Designing a minibinder against a DUF1836 domain-containing protein

The binder covered a patch of its target, a DUF1836 domain-containing protein from Eubacteriales, where a loop bearing hydrophobic and acidic side chains ran into a helix. Every structure and binding outcome described here was computed, with no experimental measurement behind it.

Target sequence: MNELMDLKERMEHERPAQWHELPDIALYMDQIIAYMPRQLIRFDDREALTSAMVNNYIKDGLVPRAAGKRYGPIHLGYLTAVCALKKVLSVRDIGILLRAAEERNKTPEELYQYFCGALDQALSDTAAAIDADAGREDLARMALDLALRSYADQLACARILDILQPSGEEHPKKAKK

Starting binder, 71 residues: MSEAERRRAQFYEYLEVLLEAKGMTIEDLRELWRESQDGDLDAFMERIFDELAVDEEDRERFRDVMEEILQ

The binder's first helix lay across target Pro23 and Ile25 in the loop and along the target helix from Asp30 to Arg38. Its fourth helix met target Asp24, Ile25 and Ala26, while the loop leading into that helix reached target Tyr28 and Arg70. Each variant was built from, and compared with, the best design so far, called the incumbent.

Variant 1. Gln10Leu+Tyr14Gln+Glu31Gln altered the binder's first two helices. Gln10 had grazed target His20 and Glu21, Tyr14 had rested on target Pro23 and Ile25, and Glu31 had no lasting partner. With these edits, the binder was predicted to bind far less avidly. No reliable complex emerged. Losing the aromatic ring was a plausible cause, though that edit was not isolated.

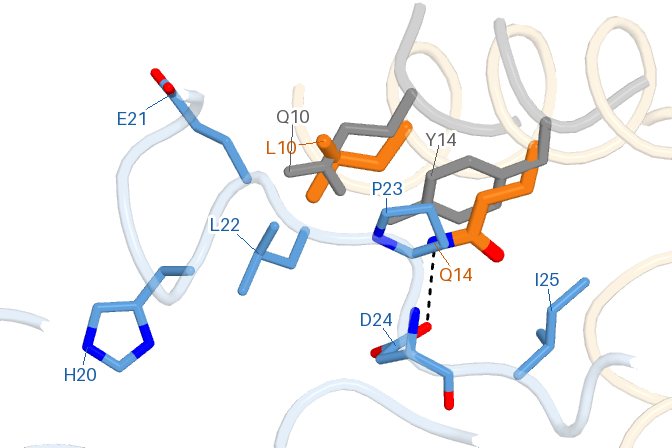
Binder edits Tyr14Gln and Gln10Leu beside target His20 through Ile25, with old side chains gray, new ones orange and target residues blue. In every panel, a dashed line is a polar contact in that particular model; only those that persist from model to model count as bonds in the text.

Variant 2. Glu13Gln+Glu20Met+Ala21Lys+Leu52Ala replaced both glutamates salt-bridged to target Arg38, an alanine against target Asp30 and Gln31, and a leucine whose backbone hydrogen-bonded to that Gln31. Relative to the incumbent, predicted binding deteriorated sharply. The binder could not be placed with confidence. Lost charge pairing or crowding by the lysine could have been responsible.

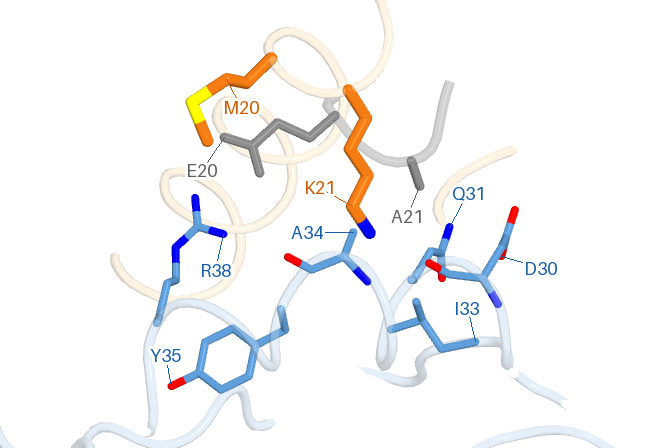
Ala21Lys and Glu20Met, overlaid on the incumbent's pose, near target Asp30, Gln31, Ala34 and Arg38.

Variant 3. Arg47Glu reversed a charge in the binder's third helix, at a site with no stable target contact. The substitution greatly reduced predicted affinity. The binding mode became uncertain, which the contacts did not explain; an effect on the binder's fold or overall charge was possible.

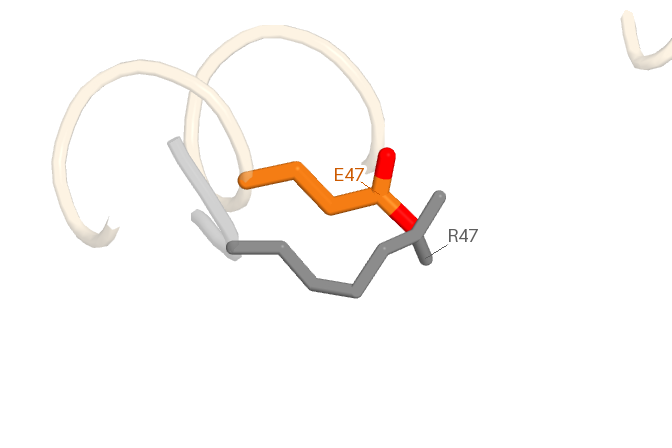
Arg47Glu on the binder, with no target residue near enough to draw.

Variant 4. Arg61Glu changed a fourth-helix residue that had held target Asp24 through a salt bridge and a hydrogen bond to its backbone. With this edit, the binder was expected to bind much less avidly. No convincing arrangement was found, probably because an attractive pair had become two repelling carboxylates.

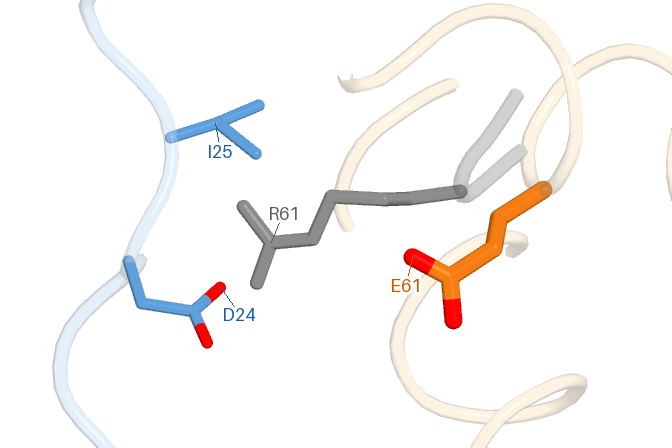
Arg61Glu beside target Asp24 and Ile25.

Variant 5. Asp58Val replaced a fourth-helix aspartate that touched target Ile25 and hydrogen-bonded to the backbone of target Ala26. Modelled binding deteriorated steeply, leaving the starting design as incumbent. The complex was poorly defined. Valine, nonpolar and branched close to the backbone, may have suited neither the helix nor the polar edge of the target loop.

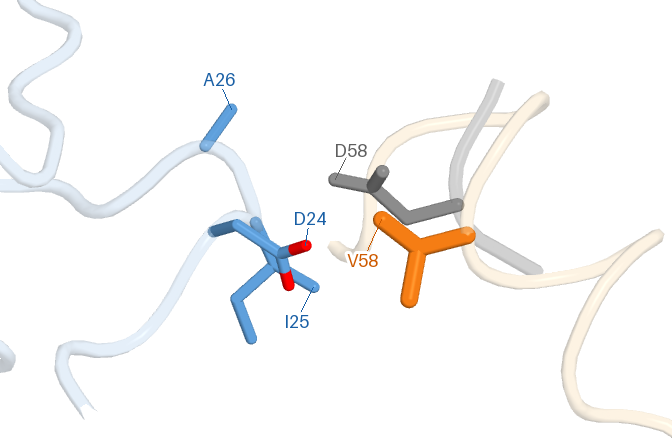
Asp58Val, overlaid on the incumbent's pose, near target Asp24, Ile25 and Ala26.

Variant 6. Ala53Phe enlarged a binder loop residue lying against target Tyr28. The substitution enhanced predicted affinity and was carried forward. Phenylalanine met the same tyrosine, presumably offering its ring more surface than a methyl group could.

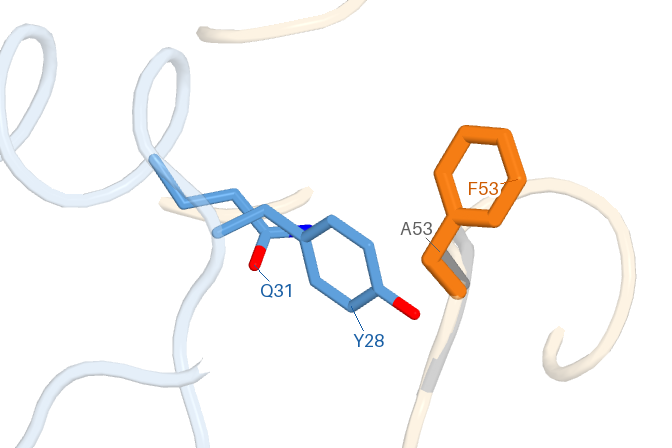
Ala53Phe beside target Tyr28 and Gln31.

Variant 7. Tyr14Trp enlarged the first-helix ring that covered target Pro23 and Ile25. With it, the binder was predicted to bind about as before, and the edit was not kept. Tryptophan lay on target Leu22 and Pro23 and hydrogen-bonded to the backbone of Glu21. Elsewhere, binder Lys22 paired with target Asp30, and binder Val54 met target Ala26 and Leu27. However, binder Phe11 left target Ile25, binder Phe53 left target Tyr28, and binder Arg61 lost its salt bridge. Gains and losses apparently cancelled.

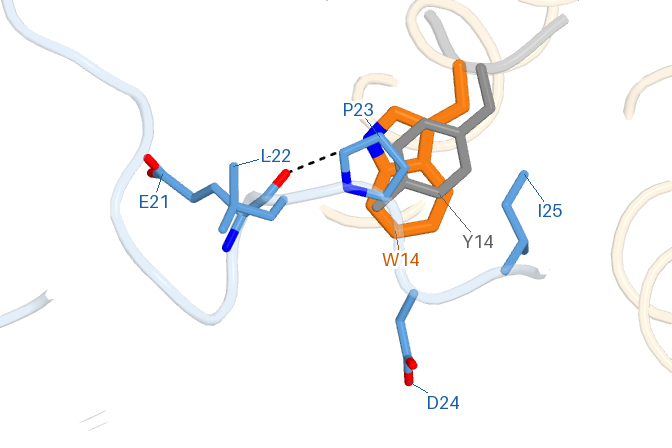
Tyr14Trp beside target Glu21 through Ile25.

Variant 8. Leu52Pro+Asp58Gly+Arg61Met+Phe62Tyr changed the third-helix partner of target Gln31 and three fourth-helix residues that together held target Asp24, Ile25 and Ala26. Against the incumbent, computed binding deteriorated severely. No trustworthy placement remained. Proline and glycine tend to destabilize helices, and methionine cannot form a salt bridge, so several causes were plausible.

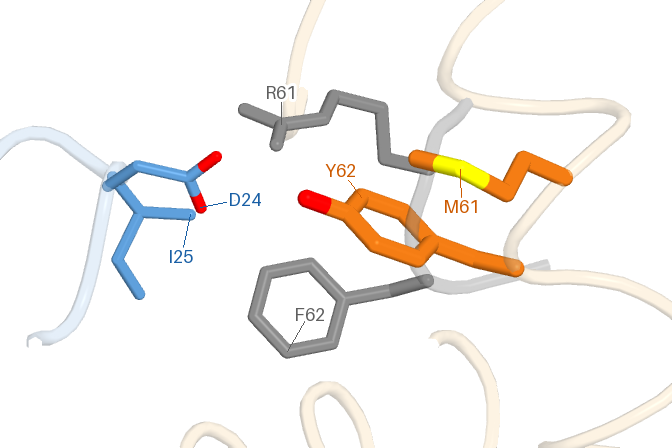
Arg61Met and Phe62Tyr, overlaid on the incumbent's pose, near target Asp24 and Ile25.

Variant 9. Asp58His replaced the binder aspartate that contacted target Ile25 and the Ala26 backbone. The substitution was roughly neutral for predicted affinity and was not retained. Histidine stayed against Ile25 without the hydrogen bond, and binder Asp55 lost touch with target Ala26. That bond thus seemed dispensable, and its loss alone was unlikely to explain the valine result.

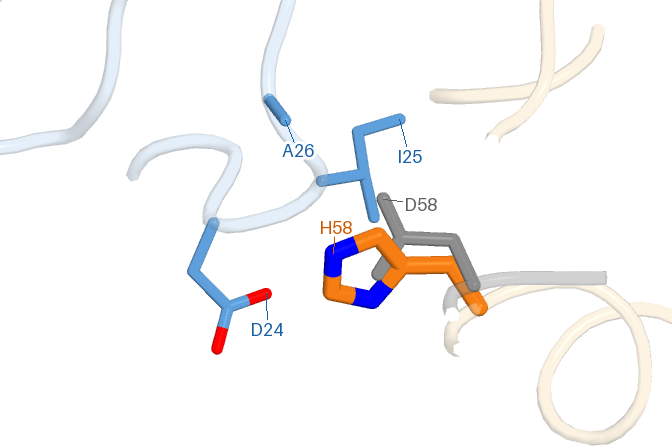
Asp58His beside target Asp24, Ile25 and Ala26.

Variant 10. Asp55Glu lengthened a binder loop residue that leaned on target Ala26 and Arg70 and formed a salt bridge with the latter. With this edit, the binder was expected to bind much as before, so the incumbent stood. Glutamate preserved those contacts and added a hydrogen bond to target Tyr28, whose value was perhaps offset by the cost of ordering a longer side chain.

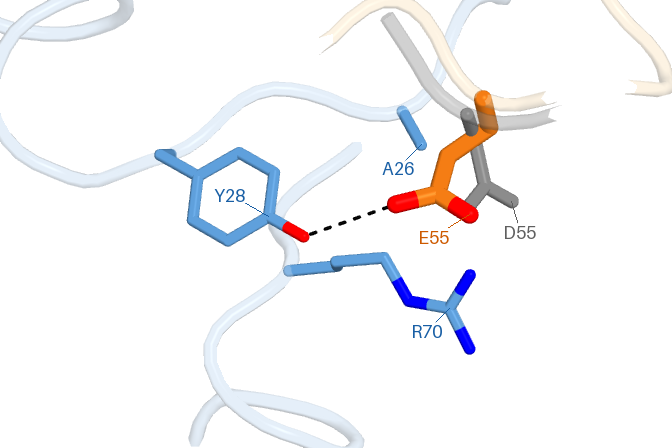
Asp55Glu beside target Ala26, Tyr28 and Arg70.

Variant 11. Gln10Leu+Phe11Ile+Tyr14Trp+Asp55Glu combined three first-helix edits with one in the loop. Gln10 had brushed target His20 and Glu21, Phe11 and Tyr14 had together covered target Pro23 and Ile25, and Asp55 had met target Ala26 and Arg70. Predicted binding improved, and all four edits entered the incumbent. Leu10 settled against target Glu21, Ile11 made no persistent contact, and Trp14 spanned target Leu22, Pro23 and Ile25. Glu55 bonded to target Tyr28 and Arg70. Since Tyr14Trp and Asp55Glu had each been neutral alone, the smaller residue 11 may have made room for tryptophan, but no single edit could be credited.

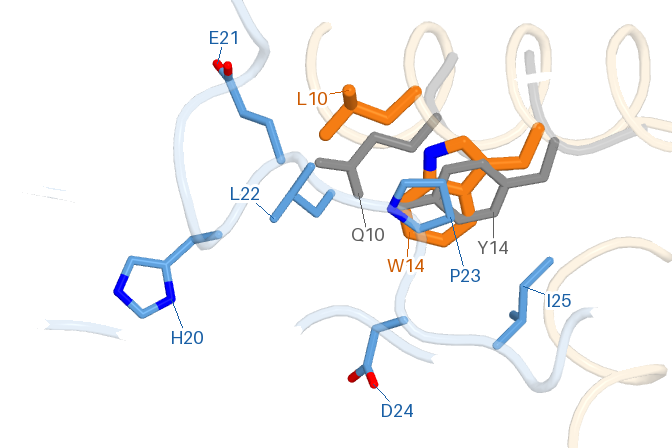
Tyr14Trp and Gln10Leu beside target His20 through Ile25.

Variant 12. Trp14Lys exchanged the binder ring covering target Leu22, Pro23 and Ile25 for a flexible, charged chain. The substitution drastically reduced predicted affinity and was discarded. No dependable complex was obtained. Consistent with variant 1, this hydrophobic patch seemed to call for a broad aromatic face.

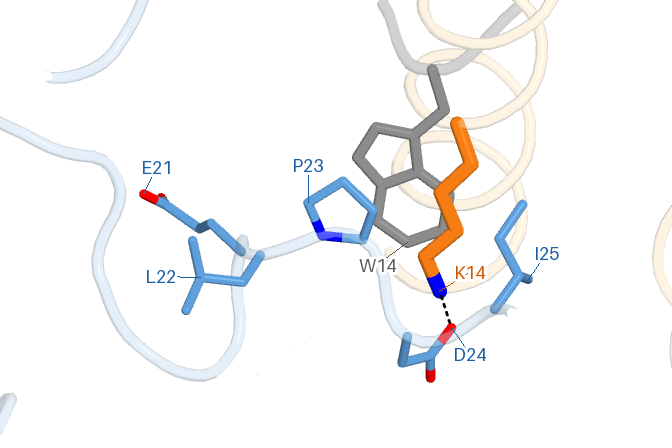
Trp14Lys beside target Glu21 through Ile25.

Variant 13. Asp58His was tried again on the newer incumbent, where the aspartate still touched target Ile25 and bonded to the Ala26 backbone. With it, the binder was predicted to bind more avidly, and the edit was kept. Histidine again contacted only Ile25, while binder Arg61 lost its hydrogen bond to the backbone of target Asp24. These contacts did not explain the gain, but the contrast with variant 9 suggested that an edit's value depended on the surrounding sequence.

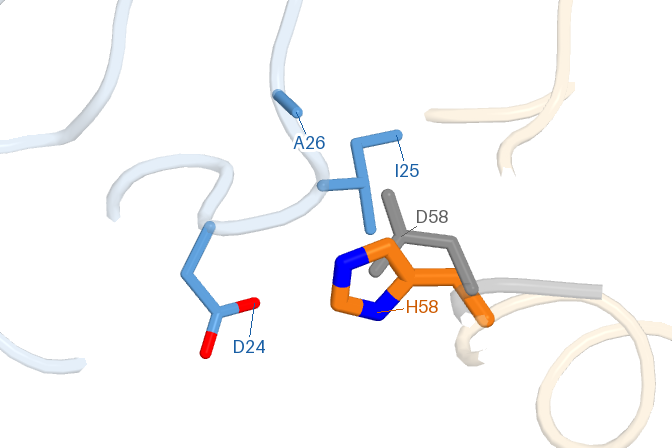
Asp58His with target Asp24, Ile25 and Ala26.

Variant 14. Leu52Ile altered the third-helix residue whose backbone bonded to target Gln31. Modelled binding persisted essentially unchanged, and leucine stayed. Isoleucine made the same bond, probably because a main-chain interaction depended little on side-chain branching.

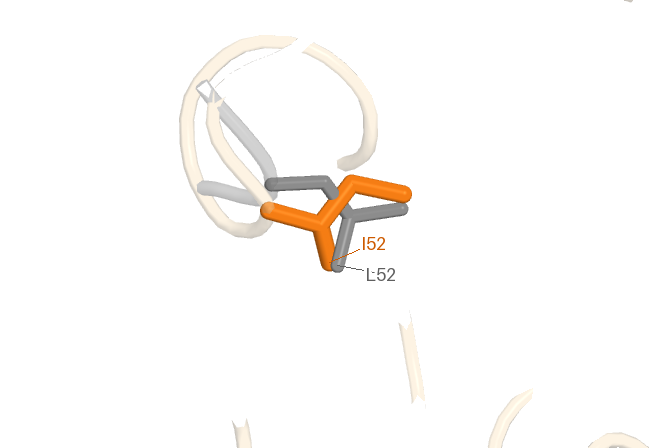
Leu52Ile on the binder, with no target residue close enough to show.

Variant 15. Glu20Ile replaced one of the first-helix glutamates paired with target Arg38. The substitution was about neutral for computed affinity and was not adopted. Isoleucine rested on target Ala34, while binder Glu16 took up a salt bridge with Arg38, plausibly compensating for the missing acid.

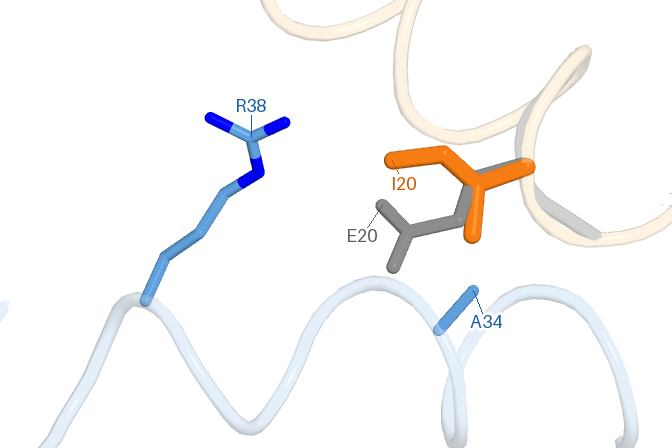
Glu20Ile beside target Ala34 and Arg38.

Variant 16. Leu52Phe+Phe53Gly+Glu57Lys changed the backbone partner of target Gln31, the loop residue that had met target Tyr28, and a fourth-helix residue without a regular contact. Relative to the incumbent, predicted binding improved, and all three edits were kept. Phe52 preserved the backbone bond, Gly53 bonded through its backbone to target Arg70, and Lys57 remained unengaged. Binder Glu55 lost its salt bridge to Arg70. Glycine may have let the loop reshape, and lysine may have complemented the target's acidic residues, but their contributions were not separated.

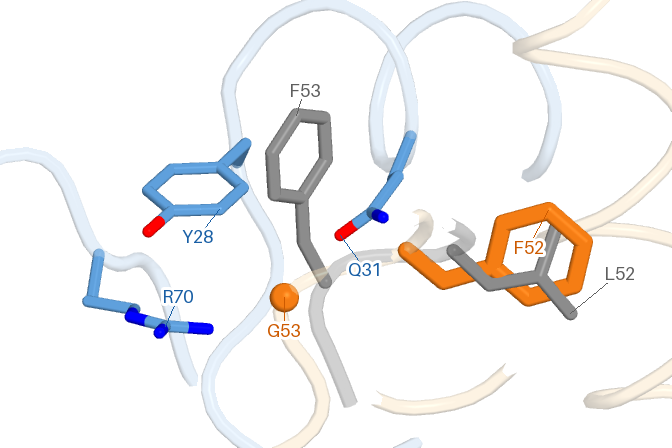
Phe53Gly and Leu52Phe beside target Tyr28, Gln31 and Arg70.

Variant 16 was the best design overall, with a confidently modelled interface and far better predicted binding than the start. It carried Gln10Leu+Phe11Ile+Tyr14Trp+Leu52Phe+Ala53Gly+Asp55Glu+Glu57Lys+Asp58His.

Final binder: MSEAERRRALIYEWLEVLLEAKGMTIEDLRELWRESQDGDLDAFMERIFDEFGVEEKHRERFRDVMEEILQ

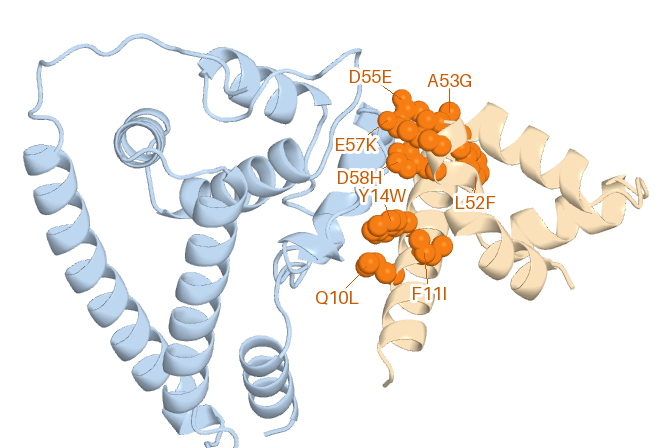
The whole final complex, with the target pale blue, the binder pale orange and side chains that differ from the start as orange spheres.

The predictions favored hydrophobic cover for target Leu22, Pro23 and Ile25, supplied by an aromatic residue at binder position 14, with Leu18, His58 and Phe62 also gathered around Ile25. Binder Val17 and the small Ala21 fitted against the target helix, though neither was tested alone. Complementary charges flanked this core: binder Arg61 for target Asp24, and first-helix acids for target Arg38, at position 13 and either 20 or 16. Binder positions 52 and 53 ended up engaging target Gln31 and Arg70 through their backbones and accepted quite different side chains. The predictions disfavored lysine at binder position 14, valine at 58, and glutamate in place of arginine at 61 or even at 47, outside the contact surface.